User: What surface does this nanobody cover on its target, a YlxR domain-containing protein?

Target: MRTCVGCRAKAAKTELLRVVAVEGAVVPDLRGRSPGRGAHLHVDPGCLALAEKRRAFPRALRVDGPLETTAVRALLESS

Starting nanobody: EVQLVESGGGLVQAGGSLRLSCVASGITGILLRMAWYRQPPGNERDWVATILLGLTEYADSVKGRFTVSRDNAKNTLYLQMNSLEPEDTATYYCWDSSRDIWGQGTLVTVSS

Structure prediction before any mutation:
């Protein structure tokens, strides 16, 4: 089980998108093998919006400063 | 029980094309991250391509020749293989990485 960084509900790992911080951005963990700390998010634009509003990604990914979420937003909107 | 079944393999001449299918059954939830691997005769399994929702990535050896896609309504993953070379000869497997489930494989033989 993992916790969605947006809505804070627990869900099976198979239902959540893993994301990581790369060069000031939150990016999808394409192969599931990206090194470092990850965060988990429902495949749902609403959960992304909650995580953005709460500025949850820098805390969850343990990085300083703001993170761009454009790549994740594009992926969720195209899926 | 989730099962993956590949099909579409066969014998094809170099320069030819082939489309593989991987049908998933028994799915509860979503097919998030899926991949194709291949095992050449007498060798280890090699990564070919991954699809995460609509985002794709390919091994260098197949970029520009292979295209992975999915049809969510049919729970089916596809691998379109163009400009096939003898070095592409292998058993091709699909993999659901989130569930760690493999299909049985489908053999592709590329003759010169």

Reply: It covers a hydrophobic patch formed by the target's Leu16, Leu17, Pro28, Leu30, Val43 and Leu75, along with the loop from Asp29 to Gly32 and the helical Thr14. Numbering runs sequentially along each chain, without an antibody scheme. All structures and effects here come from a prediction model, and real binding may differ.

User: What does R33G+T56I do to the nanobody?

Reply: It ranks worse than the start. In CDR1, the binder's Arg33 lies along the target loop and hydrogen-bonds to the backbone of Asp29 and Leu30, while Thr56 in CDR2 only grazes that leucine. The model cannot place the mutant reliably. Losing the arginine's bonds may matter, but the two mutations are not separated.

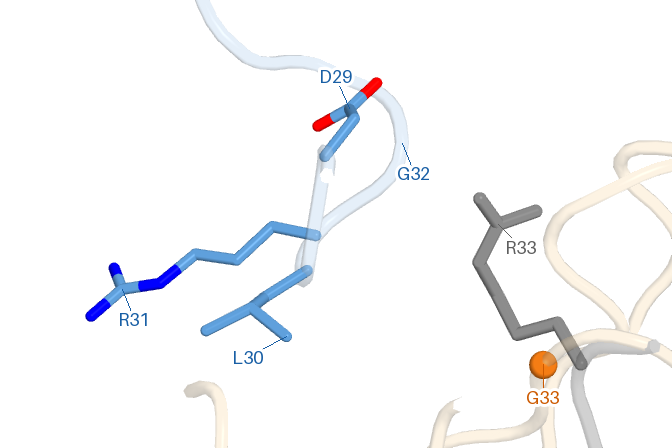
R33G near the target's Asp29 to Gly32, with the old side chain gray, the new one orange and target residues blue. Only one of the repeated predictions is pictured each time, with dashes for its possible hydrogen bonds; the discussion ignores those that don't recur across predictions.

User: And T50V?

Reply: This is predicted to be very harmful. Thr50 in CDR2 rests against the target's Leu30, and swapping its hydroxyl for a methyl leaves no dependable binding mode. The contacts do not explain why valine fares badly in this setting.

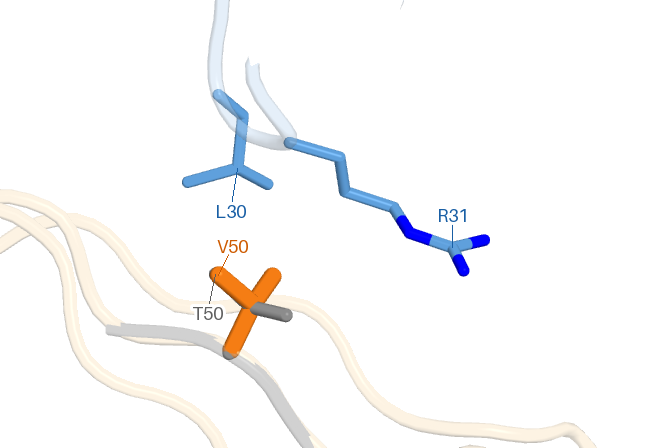
T50V, overlaid on the parent's pose, near the target's Leu30 and Arg31.

User: What about E57D?

Reply: It is predicted to bind better and becomes the parent sequence, on which further mutants are built. Both acids touch the target's Leu30 from CDR2. The shorter one may fit more comfortably, though no new contact at this position accounts for the gain.

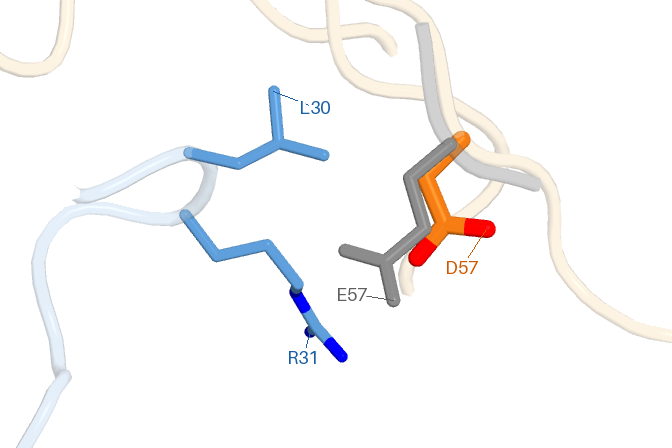
E57D beside the target's Leu30 and Arg31.

User: How does I30P+R33G+L52E+D57E fare?

Reply: Far worse in the ranking, with no trustworthy pose. It alters the binder's Ile30, which touches the target's Val43, removes the arginine and reverses E57D. It also puts a charge at position 52, where leucine meets the target's Leu17 and Leu30. Burying an acid there is plausibly costly, but any of these could contribute.

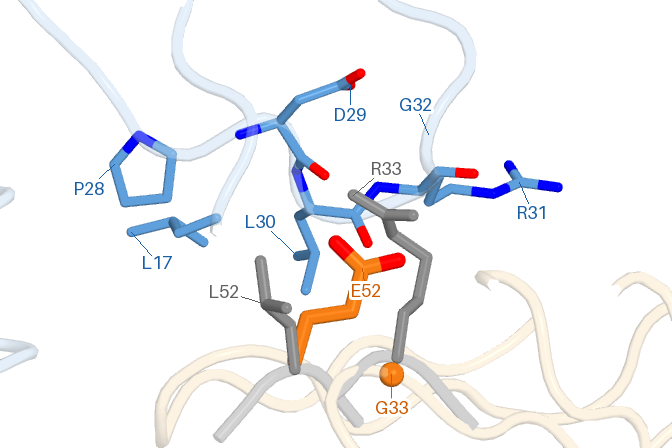
L52E and R33G, overlaid on the parent's pose, near the target's Leu17 and Pro28 to Gly32.

User: What happens with L53F+L55V?

Reply: The pair ranks worse. In the parent's CDR2, Leu53 meets the target's Val43 and Leu75, and Leu55 meets Pro28 and Leu75. Phe53 additionally reaches Leu17 and Leu30, while Val55 trades its partners for Leu30. The binder shifts, and its Arg33 bonds to the target's Leu16 backbone in place of Asp29. A side chain that touches more does not necessarily fit better.

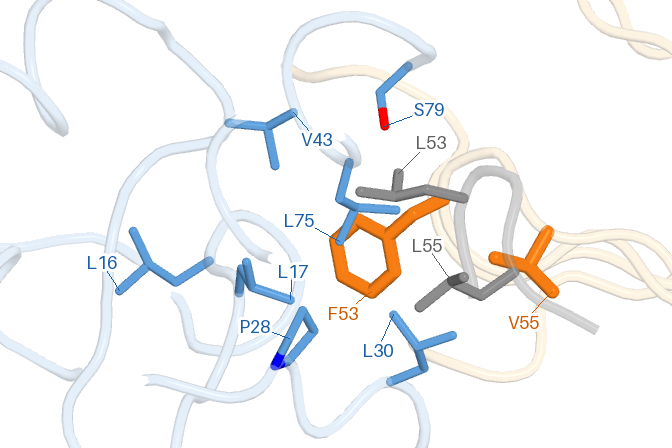
L53F and L55V among target residues including Leu17, Pro28, Leu30, Val43 and Leu75.

User: And S97Q+S98Q in CDR3?

Reply: These are predicted to be helpful, and both join the parent sequence. Ser97 has no lasting contact, whereas Gln97 hydrogen-bonds to the backbone of the target's Arg31. Gln98 keeps serine's contact with the target's Thr14 and bonds to the Lys13 backbone. The longer polar side chains probably span gaps that serine cannot, though their separate shares are unknown.

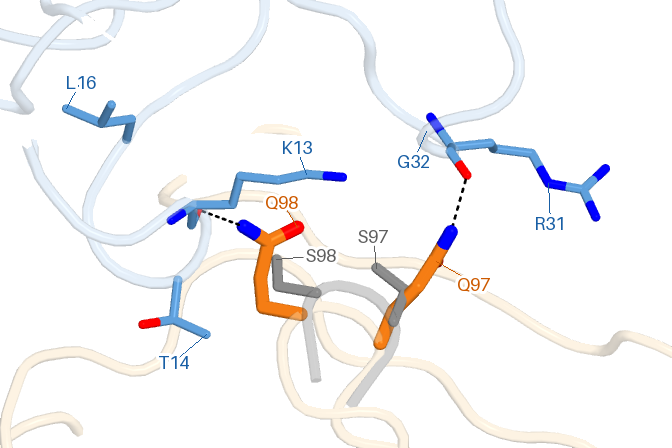
S97Q and S98Q near the target's Lys13, Thr14, Leu16, Arg31 and Gly32.

User: What does L52V+L55F give?

Reply: A mutant predicted to bind much worse, whose placement is uncertain. Valine shortens the side chain touching the target's Leu17 and Leu30, while phenylalanine enlarges the one against Pro28 and Leu75. A gap, crowding or both could be responsible.

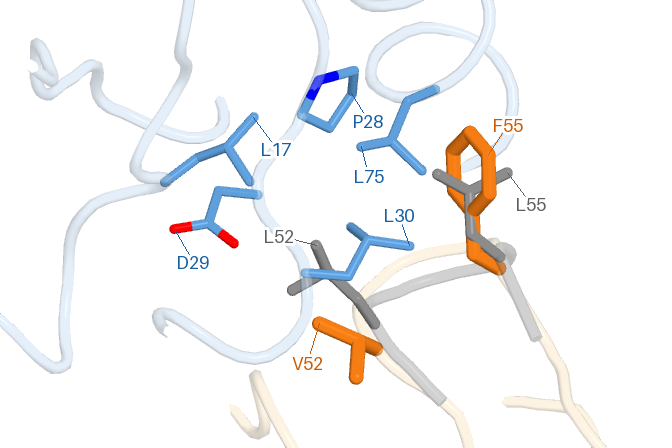
L52V and L55F, overlaid on the parent's pose, near the target's Leu17, Pro28, Leu30 and Leu75.

User: How about G54A?

Reply: It ranks far worse. Gly54 in CDR2 only brushes the target's Leu75 and Ser79. Alanine presses against Ser79 and the binder moves, its Arg33 leaving the target's Asp29 to bond with the Thr14 and Leu16 backbone. CDR1 also loses contacts with Leu16 and Val43. In this parent, even a methyl seems enough to disturb the seating.

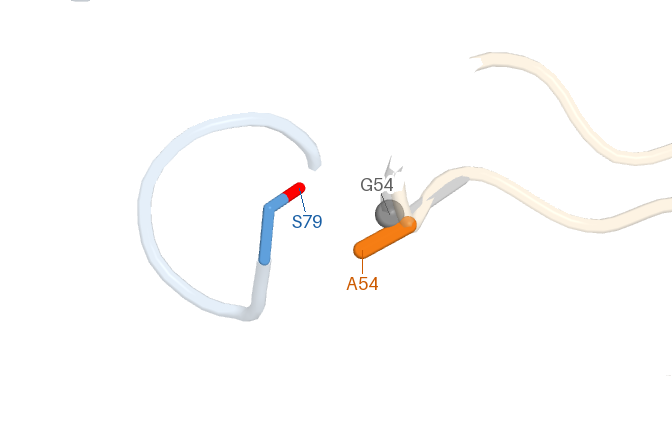
G54A beside the target's Ser79, with the old binder overlaid on the new pose.

User: What of I30P+L31P?

Reply: It is predicted to be strongly harmful. The binder's Ile30 touches the target's Val43, but its Leu31 has no regular partner, and neither proline finds one. The pose changes, with the binder's Arg33 again turning toward the target's Thr14 and Leu16. Adjacent prolines restrict the backbone and may reshape CDR1.

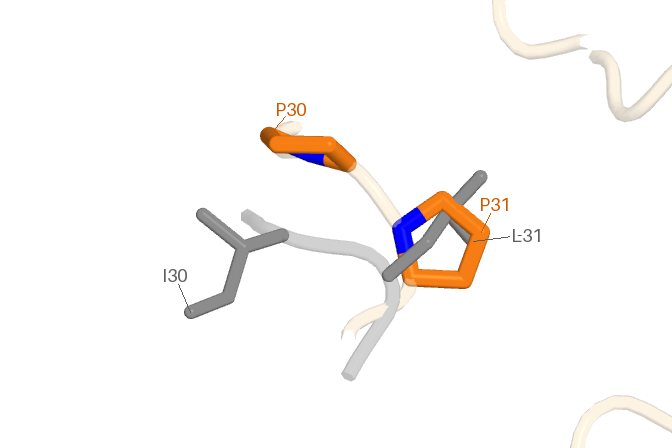
I30P and L31P, with the old binder overlaid on the new pose and no target residue near enough to draw.

User: And L31P+R33G+T50V+G54A?

Reply: This combination ranks better and becomes the parent sequence, although each mutation has appeared in a poorer mutant. Pro31 and Gly33 make no persistent target contact. Val50 touches the target's Leu30 as well as Arg31, and Ala54 sits lightly by Leu75, Ser78 and Ser79.

The binder's Leu32 takes over the target's Val43 from its Ile30. Gln97 moves its hydrogen bond from the target's Arg31 backbone to that of Leu30, previously held by the binder's arginine, and Gln98 loses its bond to Lys13. Perhaps glutamine now makes the arginine dispensable, allowing a fit that accommodates valine and alanine. No single mutation can take the credit.

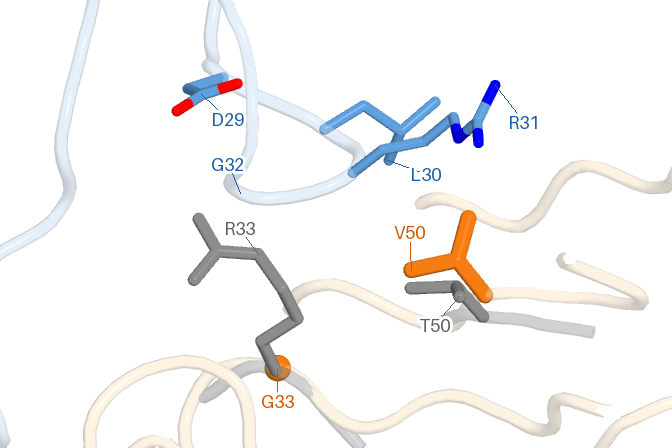
R33G and T50V beside the target's Asp29 to Gly32.

User: What does L32F+L53Y+Q98K+R99I do?

Reply: It is predicted to bind far worse, and no convincing complex emerges. Aromatic rings replace the binder's Leu32, against the target's Glu15, Leu16 and Val43, and its Leu53, against Leu17, Val43, Leu75 and Ser79. Lys98 brings a positive charge near the target's Lys13, and Ile99 replaces an arginine touching Thr14. Crowding and repulsion are both possible.

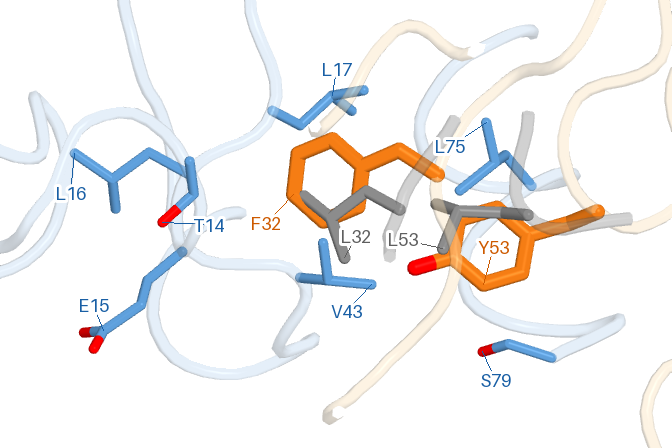
L53Y and L32F among target residues including Glu15, Leu16, Leu17, Val43 and Leu75.

User: And L32G+L53W+L55I+Q97V?

Reply: That also ranks far worse, without a reliable pose. It strips away Leu32's side chain, adds bulk at 53 and changes the branching at 55, all on the hydrophobic patch. Valine also lacks Gln97's amide for bonding to the target's Leu30. The individual effects cannot be untangled.

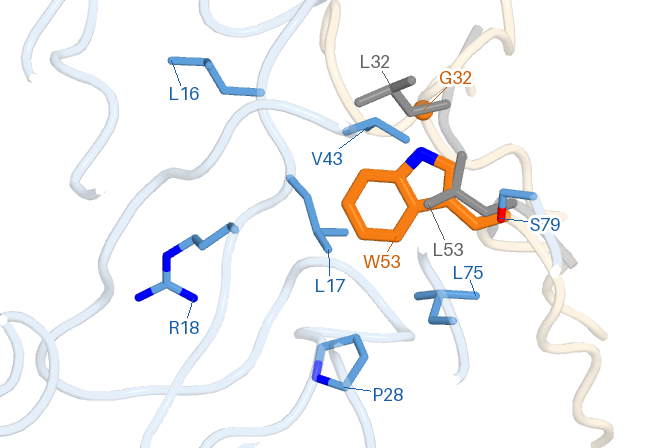
L53W and L32G, overlaid on the parent's pose, near the target's Leu16, Leu17, Val43 and Leu75.

User: How does L52M+L53I+A54F+L55F turn out?

Reply: It is predicted to be very harmful, leaving the binder's position unresolved. This CDR2 stretch covers the target's Leu17, Pro28, Leu30, Val43 and Leu75. It stays hydrophobic in the mutant, which suggests that shape matters too.

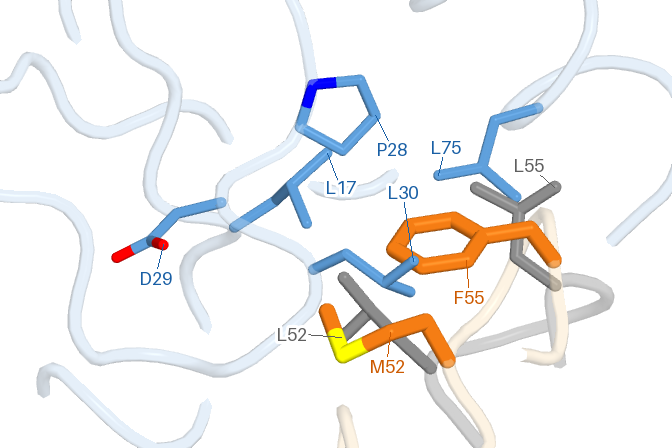
L55F and L52M, overlaid on the parent's pose, near the target's Leu17, Pro28, Leu30 and Leu75.

User: What about L52R+D57N?

Reply: The mutant ranks much worse and has no credible pose. Arginine brings a long, charged side chain to the target's Leu17 and Leu30, while asparagine neutralizes the acid beside Leu30. The arginine seems the likelier problem, but neither is tested alone.

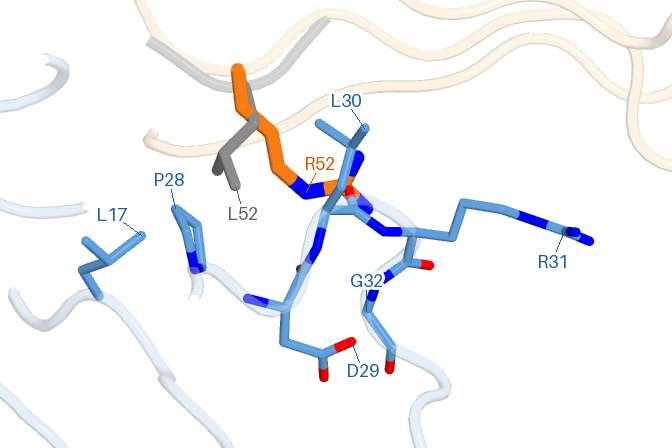
L52R, overlaid on the parent's pose, near the target's Leu17 and Pro28 to Gly32.

User: And L32G by itself?

Reply: Predicted binding is far worse, and the model no longer settles on a complex. Glycine cannot cover the target's Glu15, Leu16 and Val43 as leucine does, and it may loosen CDR1. This single mutation points to Leu32 as an anchor.

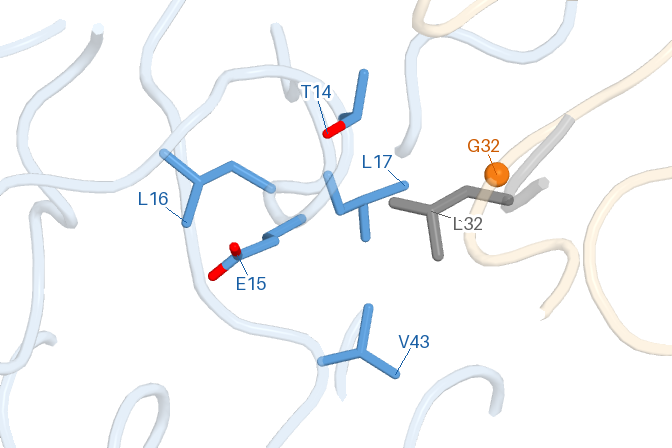
L32G, overlaid on the parent's pose, near the target's Thr14 to Leu17 and Val43.

User: What does Q97E do?

Reply: It is predicted to be strongly harmful. Glutamate still touches the target's Gly32 but loses the bond to the Leu30 backbone, probably because a carboxylate cannot donate a hydrogen bond as an amide can. New bonds from Gln98 to the target's Lys13 and Leu16 backbone do not compensate.

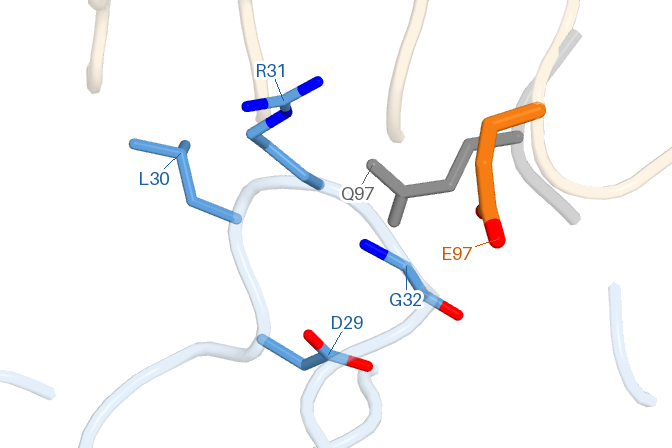
Q97E beside the target's Asp29 to Gly32.

User: Which design ranks highest overall?

Reply: The one carrying L31P+R33G+T50V+G54A+E57D+S97Q+S98Q. It ranks far better than the start, and its interface is predicted with confidence.

Final nanobody: EVQLVESGGGLVQAGGSLRLSCVASGITGIPLGMAWYRQPPGNERDWVAVILLALTDYADSVKGRFTVSRDNAKNTLYLQMNSLEPEDTATYYCWDQQRDIWGQGTLVTVSS

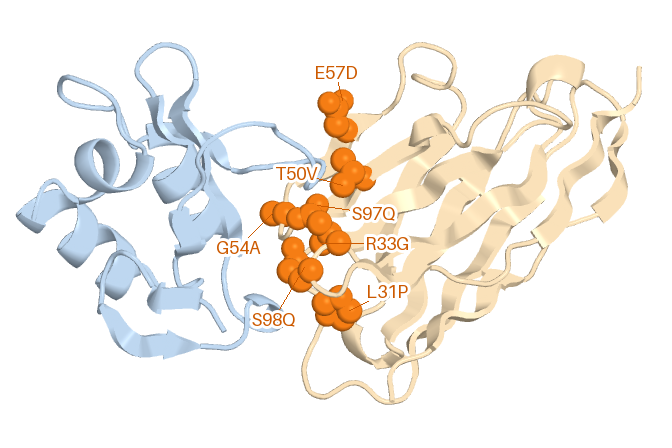
The final complex, with the target pale blue, the binder pale orange and side chains that differ from the start as orange spheres.

User: So what does this target want from a binder?

Reply: The predictions favor leucines at binder positions 32, 52, 53 and 55 over the hydrophobic patch, with the clearest evidence for 32. Along the target loop, they favor a neutral hydrogen-bond donor, Gln97, and the short Asp57 beside Leu30. Gln98 and Arg99 cover the target's Thr14. Framework Trp47 meets the target's Arg31, and Tyr37 and Trp95 engage its Arg33, though these three binder positions are untested.

The predictions disfavor glycine at 32, glutamate at 97, and combinations that put charge at 52 or aromatic bulk in place of the leucines. Val50 and Ala54 are favored only in combination, alongside Pro31, Gly33 and the glutamines, so a mutation that ranks poorly alone may still suit a different set of neighbors.